Engineer: The target is a helix-hairpin-helix DNA-binding motif class 1 domain-containing protein from Bacteria. Its sequence is: MIDINTASASRLDELPGIGPGKAQAIVAYRQANGPFRTPEELKKVKGIGQKTYDGLKDRITASAAP
The binder is an antibody Fv, and I write HC and LC for its chains. Residue numbers run straight along each chain. The starting design is: VH: QVQLVQSGAEVKKPGSSVKVSCKASGGTSFNQLTSWVRQAPGQGLEWMGWIGPVNGFTNYAQKFQGRVIITADESSNTAYMELNSLKSEDTAVYYCAKLIILVEFQGDDLTIEIKYIWGQGTMVTVSS VL: DIVLTQTPLSLPVSLGDQASISCRSSQSLHDDDGIFDLHWYLQKPGQSPKLLIYKVSSRASGVPDRFSGSGSGTDFTLKISRVEAEDLGVYFCSQWIYLKGETFGAGTKLELK
How does it sit?

Analyst: HC covers the end of a target helix and the loop after it. L33 in CDR-H1 pairs backbone to backbone with target A32, while N55 and F57 in CDR-H2 reach P35. CDR-H3 spreads further: I101 rests on A28 and A32, E104 forms a salt bridge with K46, F105 covers G21 and K22, and L110 lies on G21 and Q24. From LC, I35 meets V27 and A28, Y98 meets N5, R30 and Q31, and L99 meets P35 and P66. Structures and binding outcomes here are all model predictions, so experiments could tell a different story.

Engineer: First round: LC W96->Y/Y98->D, both in CDR-L3. W96 only grazes target Q31; Y98 hydrogen-bonds to N5's backbone and lies on R30 and Q31. Compare the variant with the template: which is predicted to bind more tightly?

Analyst: Neither; they look equivalent in the predictions, so the template stays. Y96 now rests on Q31, and D98 forms a salt bridge with R30. That opposite-charge pairing probably offsets the lost tyrosine contacts.

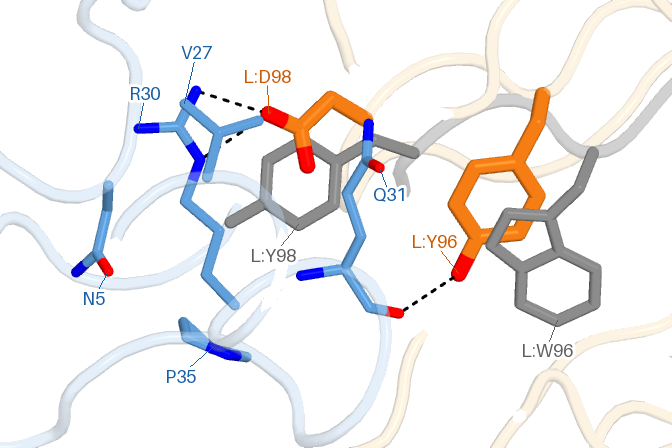
LC Y98->D and W96->Y near target N5, V27, R30, Q31 and P35; old side chains are gray, new ones orange and target residues blue. Dashes in these pictures mark polar contacts in a single prediction; the text goes by what most predictions agree on, which may be fewer bonds.

Engineer: Next, HC G52->R/F105->G. G52, in CDR-H2, brushes target N33; F105, in CDR-H3, covers G21 and K22. Is the binder improved?

Analyst: It appears not; predicted binding worsens, and the template stands. The model can't place either new residue reliably, so there are no new contacts to read. One plausible reason is that glycine has no side chain to replace the phenylalanine ring.

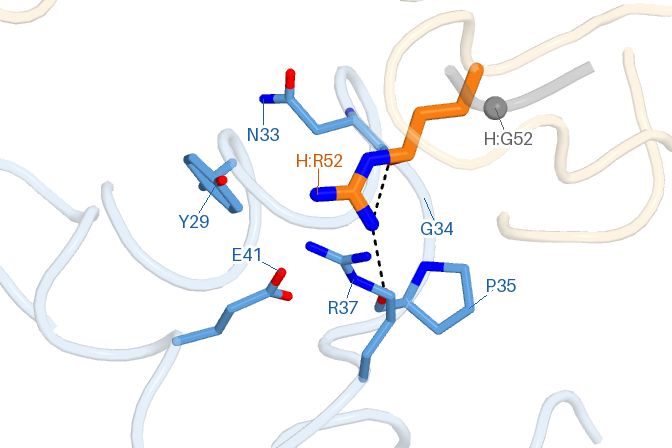
HC G52->R with target Y29, N33, G34, P35, R37 and E41.

Engineer: Now HC L33->Y with LC D32->E. L33 makes the backbone pairing with target A32; D32, in CDR-L1, lightly touches T6, S8, A9 and R30. Does this leave predicted binding intact?

Analyst: No, the model expects it to impair binding, and the template is kept. Neither new side chain has a dependable position. Tyrosine's extra bulk may not fit beside A32, but the pair can't be separated here.

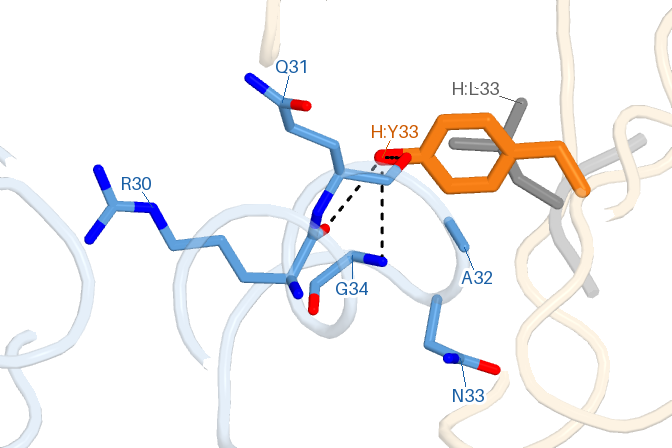
HC L33->Y with target R30, Q31, A32, N33 and G34.

Engineer: This round is LC F36->T/Y98->R. F36, in CDR-L1, skims target Q31, and Y98 has the N5, R30 and Q31 contacts. What's the predicted effect?

Analyst: Negative, and strongly so. The template remains. Again the new residues have no trustworthy placement. Arginine at 98 would bring positive charge towards target R30, a likely source of repulsion.

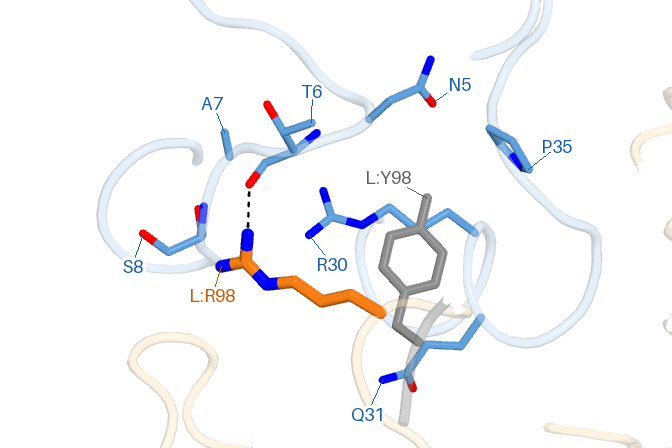
LC Y98->R with target N5, T6, A7, S8, R30, Q31 and P35.

Engineer: HC Q32->A/L110->A next. Q32, in CDR-H1, grazes target A32 and N33; L110, in CDR-H3, rests on G21 and Q24. Which is predicted to bind more tightly, variant or template?

Analyst: The variant, by a plain margin, so both substitutions carry forward into a new template. A32 of HC touches the target as lightly as Q32 did, and A110 keeps G21 but gives up Q24. Elsewhere, HC L33 now rests on target A32, F105 reaches G47, and D108 pairs backbone to backbone with G21. Smaller side chains may let the loops settle closer, though the two changes aren't tested apart.

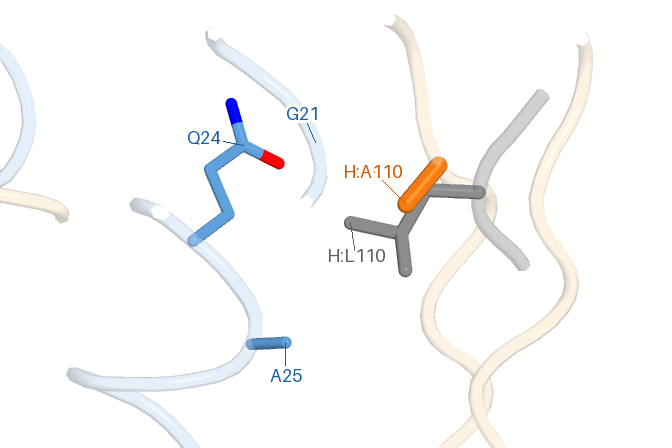
HC L110->A with target G21, Q24 and A25.

Engineer: On that template, HC F57->Y/LC D32->E. F57 lies against target P35, and D32 lightly meets S8. Is the binder improved?

Analyst: It appears not; predicted binding is about unchanged, and the template stays. Y57 keeps P35 and adds G34, while E32 still just meets S8. Both swaps preserve character: an aromatic ring at 57, a negative charge at 32.

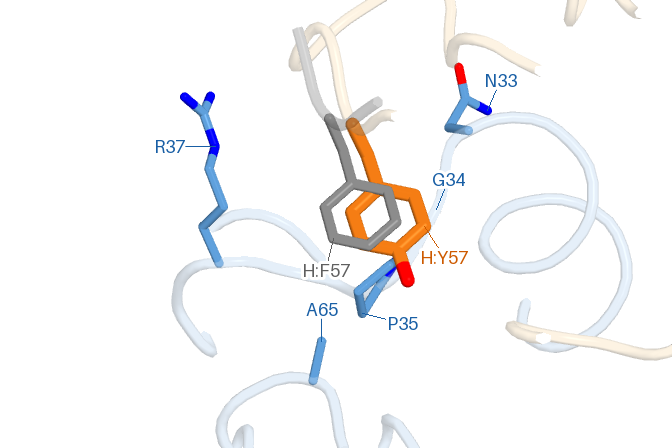
HC F57->Y with target N33, G34, P35, R37 and A65.

Engineer: HC P53->H/V103->D. P53, in CDR-H2, rests on target N33. V103, in CDR-H3, sits on A25, and its backbone bonds to K46. Is predicted binding left intact?

Analyst: No, it is predicted to weaken, so the template holds. H53 has no lasting contact. D103 keeps the backbone bond and leans on K46, but leaves A25. N31 gains a bond to N33 and F57 gains G34, while L33's backbone pairing and N55's contact with R37 disappear. A charged aspartate probably suits nonpolar A25 less well than valine does.

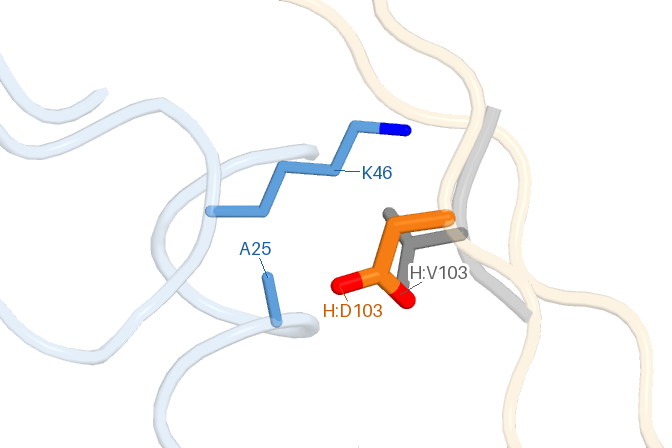
HC V103->D with target A25 and K46.

Engineer: LC D33->E/L99->A. D33, in CDR-L1, bonds to target A9's backbone and touches V27; L99, in CDR-L3, covers P35 and P66. The predicted effect?

Analyst: Negative. The template is unchanged. E33 merely grazes S8, and A99 loses its hold on the target, though Y98 picks up P35. Alanine is probably too small to replace leucine against those prolines; how much E33 contributes is unclear.

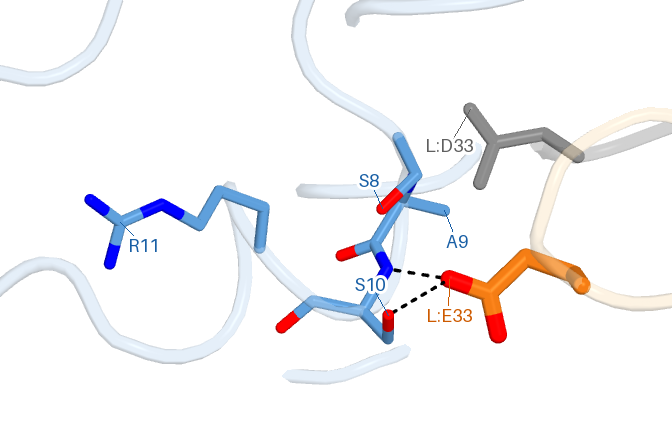
LC D33->E with target S8, A9, S10 and R11, the old binder laid onto the new pose.

Engineer: HC I112->L/LC Y98->D. I112, in CDR-H3, rests on target Q24; Y98 still holds N5, R30 and Q31. Which is predicted to bind more tightly?

Analyst: Neither; the model rates them about level, and the template stays. L112 touches Q24 and A28 only lightly, and D98 again pairs with R30. HC L33 gains N33 and G34, W50 gains P35, and P53 loses N33. The salt bridge likely makes up for the missing tyrosine, as before.

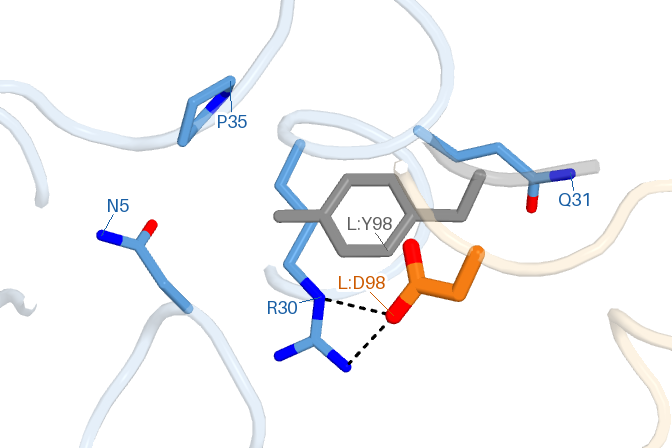
LC Y98->D with target N5, R30, Q31 and P35.

Engineer: HC F57->D/LC I35->L. F57 lies on target P35, and I35, in CDR-L1, covers V27, A28 and Q31. Is the binder improved?

Analyst: It appears not; predicted binding worsens, and the template is retained. D57 only skims P35 and A65, whereas L35 keeps V27 and A28 but drops Q31. A charged aspartate is likely a poor stand-in for an aromatic ring beside proline, although L35 may share the blame.

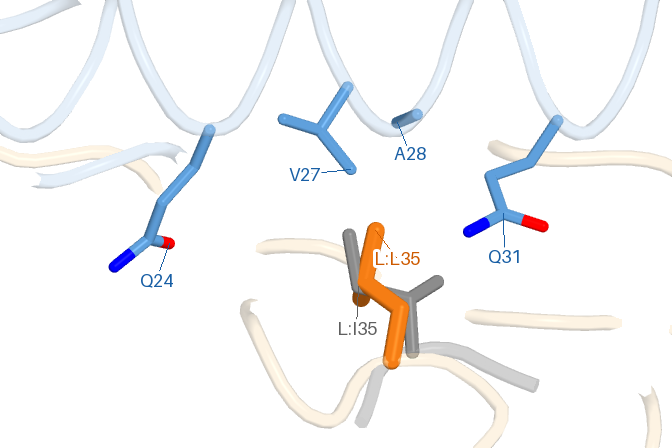
LC I35->L with target Q24, V27, A28 and Q31.

Engineer: LC D32->G/Y98->R. D32 grazes target S8, and Y98 has its usual N5, R30 and Q31 contacts. Does predicted binding survive?

Analyst: Not intact; the model has it weaker, so the template stands. G32 makes no lasting contact. R98's side chain bonds to T6's backbone, and its own backbone bonds to Q31, but the contact with R30 is gone. HC L99 gains Q31 and LC L99 gains G34. Like charges at R98 and R30 probably disfavor the old arrangement.

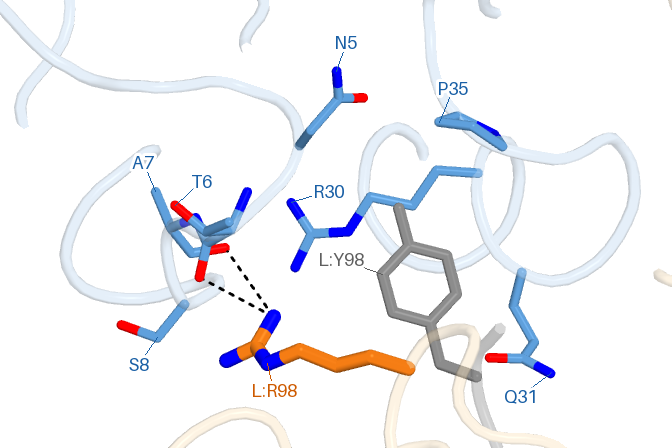
LC Y98->R with target N5, T6, A7, S8, R30, Q31 and P35.

Engineer: HC N55->Y/L99->S. N55, in CDR-H2, rests on target R37, and L99, in CDR-H3, on A32. The predicted effect?

Analyst: Negative, so the template remains. Y55 still lies on R37, but S99 barely reaches A32, and E104 loses its salt bridge with K46. Serine is smaller and more polar than leucine, which may explain the weaker contact with A32.

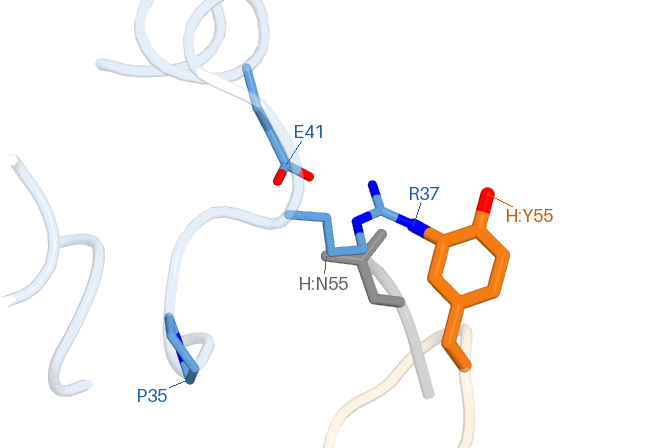
HC N55->Y with target P35, R37 and E41.

Engineer: HC L33->M/F105->D. L33 pairs with target A32's backbone and rests on that residue; F105 covers G21, K22, K46 and G47. Which is predicted to bind more tightly?

Analyst: The template does, and it stays. M33 still touches A32 but loses the backbone pairing. D105 forms a salt bridge with K22 and keeps G47. V103 gains K46 and D109 gains G19 and G21, while I101 leaves A32, E104 leaves K46 and D108 leaves G21. The new charge pairing probably can't replace phenylalanine's broader contact.

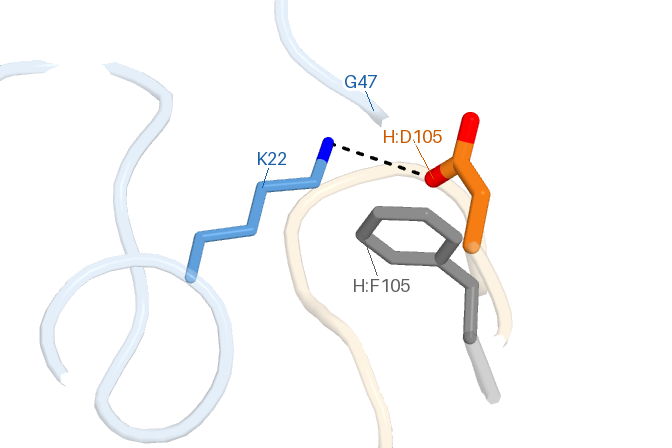
HC F105->D with target K22 and G47, the old binder laid onto the new pose.

Engineer: HC L99->P/LC F36->N. L99 rests on target A32, and F36 on Q31. Is the binder improved?

Analyst: It appears so, by a large predicted margin, and both substitutions enter the template. P99 keeps A32, while N36 has no lasting contact. HC L33 gains N33 and N55 bonds to N33's backbone, but P53 leaves N33 and E104 loses K46. These mixed contacts don't explain so large a gain, nor show which substitution drives it.

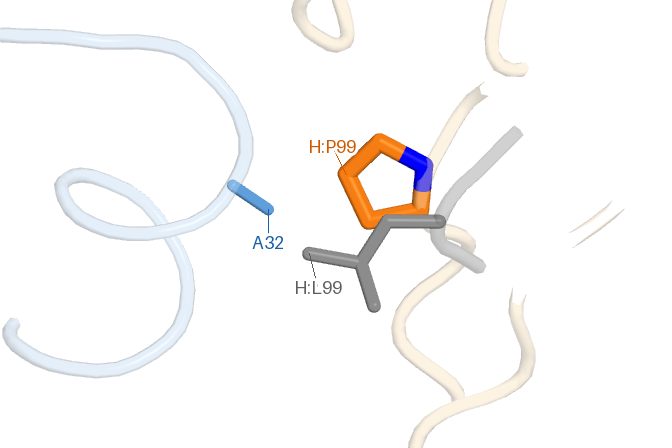
HC L99->P with target A32.

Engineer: HC P99->R/LC W96->Y on the new template. P99 rests on target A32, and W96 bonds to Q31's backbone. Is predicted binding left intact?

Analyst: No, it is predicted to be far weaker, and the template stays. R99 bonds to Q31's backbone instead of resting on A32, and Y96 only grazes Q31. A large, charged arginine probably suits small, nonpolar A32 badly. W96->Y was tolerated in an earlier template, which points towards R99 without proving it.

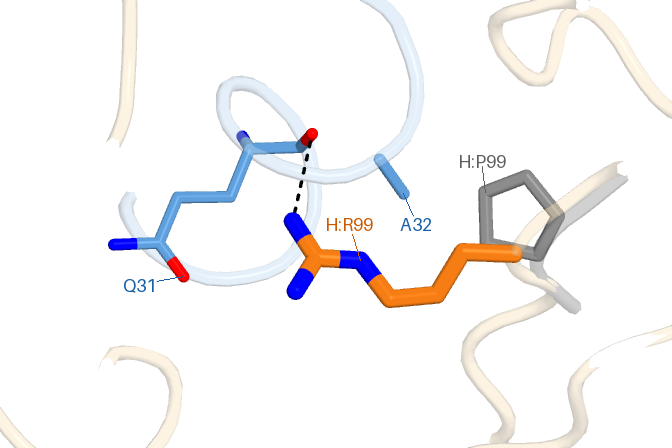
HC P99->R with target Q31 and A32.

Engineer: Which design ends up best?

Analyst: The template from the L99->P/F36->N round. It carries HC Q32->A, L99->P and L110->A plus LC F36->N, and is predicted to bind far better than the start, with moderate confidence in its interface. The sequence is: VH: QVQLVQSGAEVKKPGSSVKVSCKASGGTSFNALTSWVRQAPGQGLEWMGWIGPVNGFTNYAQKFQGRVIITADESSNTAYMELNSLKSEDTAVYYCAKPIILVEFQGDDATIEIKYIWGQGTMVTVSS VL: DIVLTQTPLSLPVSLGDQASISCRSSQSLHDDDGINDLHWYLQKPGQSPKLLIYKVSSRASGVPDRFSGSGSGTDFTLKISRVEAEDLGVYFCSQWIYLKGETFGAGTKLELK

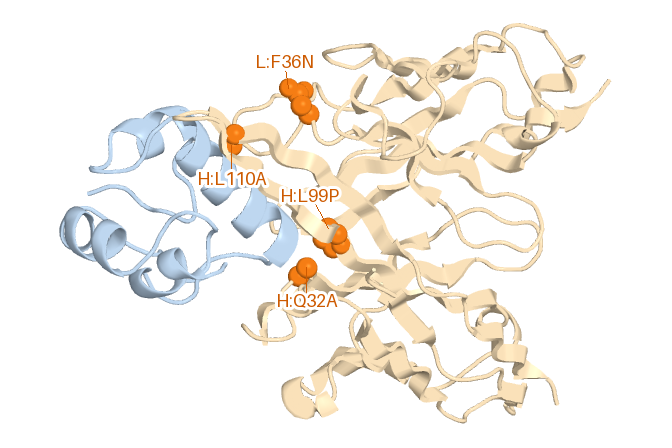
The whole final complex, target pale blue and binder pale orange, with side chains that differ from the start as orange spheres.

Engineer: So what does this target want from a binder?

Analyst: At the helix end, around A32 and N33, the predictions favor a compact nonpolar contact. HC L33 is best left alone, since tyrosine and methionine both came with losses. At HC 99 proline is favored, while serine and arginine sat in weaker variants.

Beside P35, HC 57 wants an aromatic ring: tyrosine is tolerated, but aspartate came with a loss. LC L99 also appears useful there. Around G21, K22 and G47, HC F105 looks valuable, as glycine and aspartate both accompanied losses, while small alanine at HC 110 is acceptable.

Near R30, LC 98 accepts tyrosine or aspartate, but arginine is best avoided: both variants carrying it fell. HC V103 suits A25 better than aspartate appears to. LC 36 doesn't seem to need a target contact, since asparagine has none in the best design. Most substitutions were tested in pairs, so these are leanings to check one change at a time.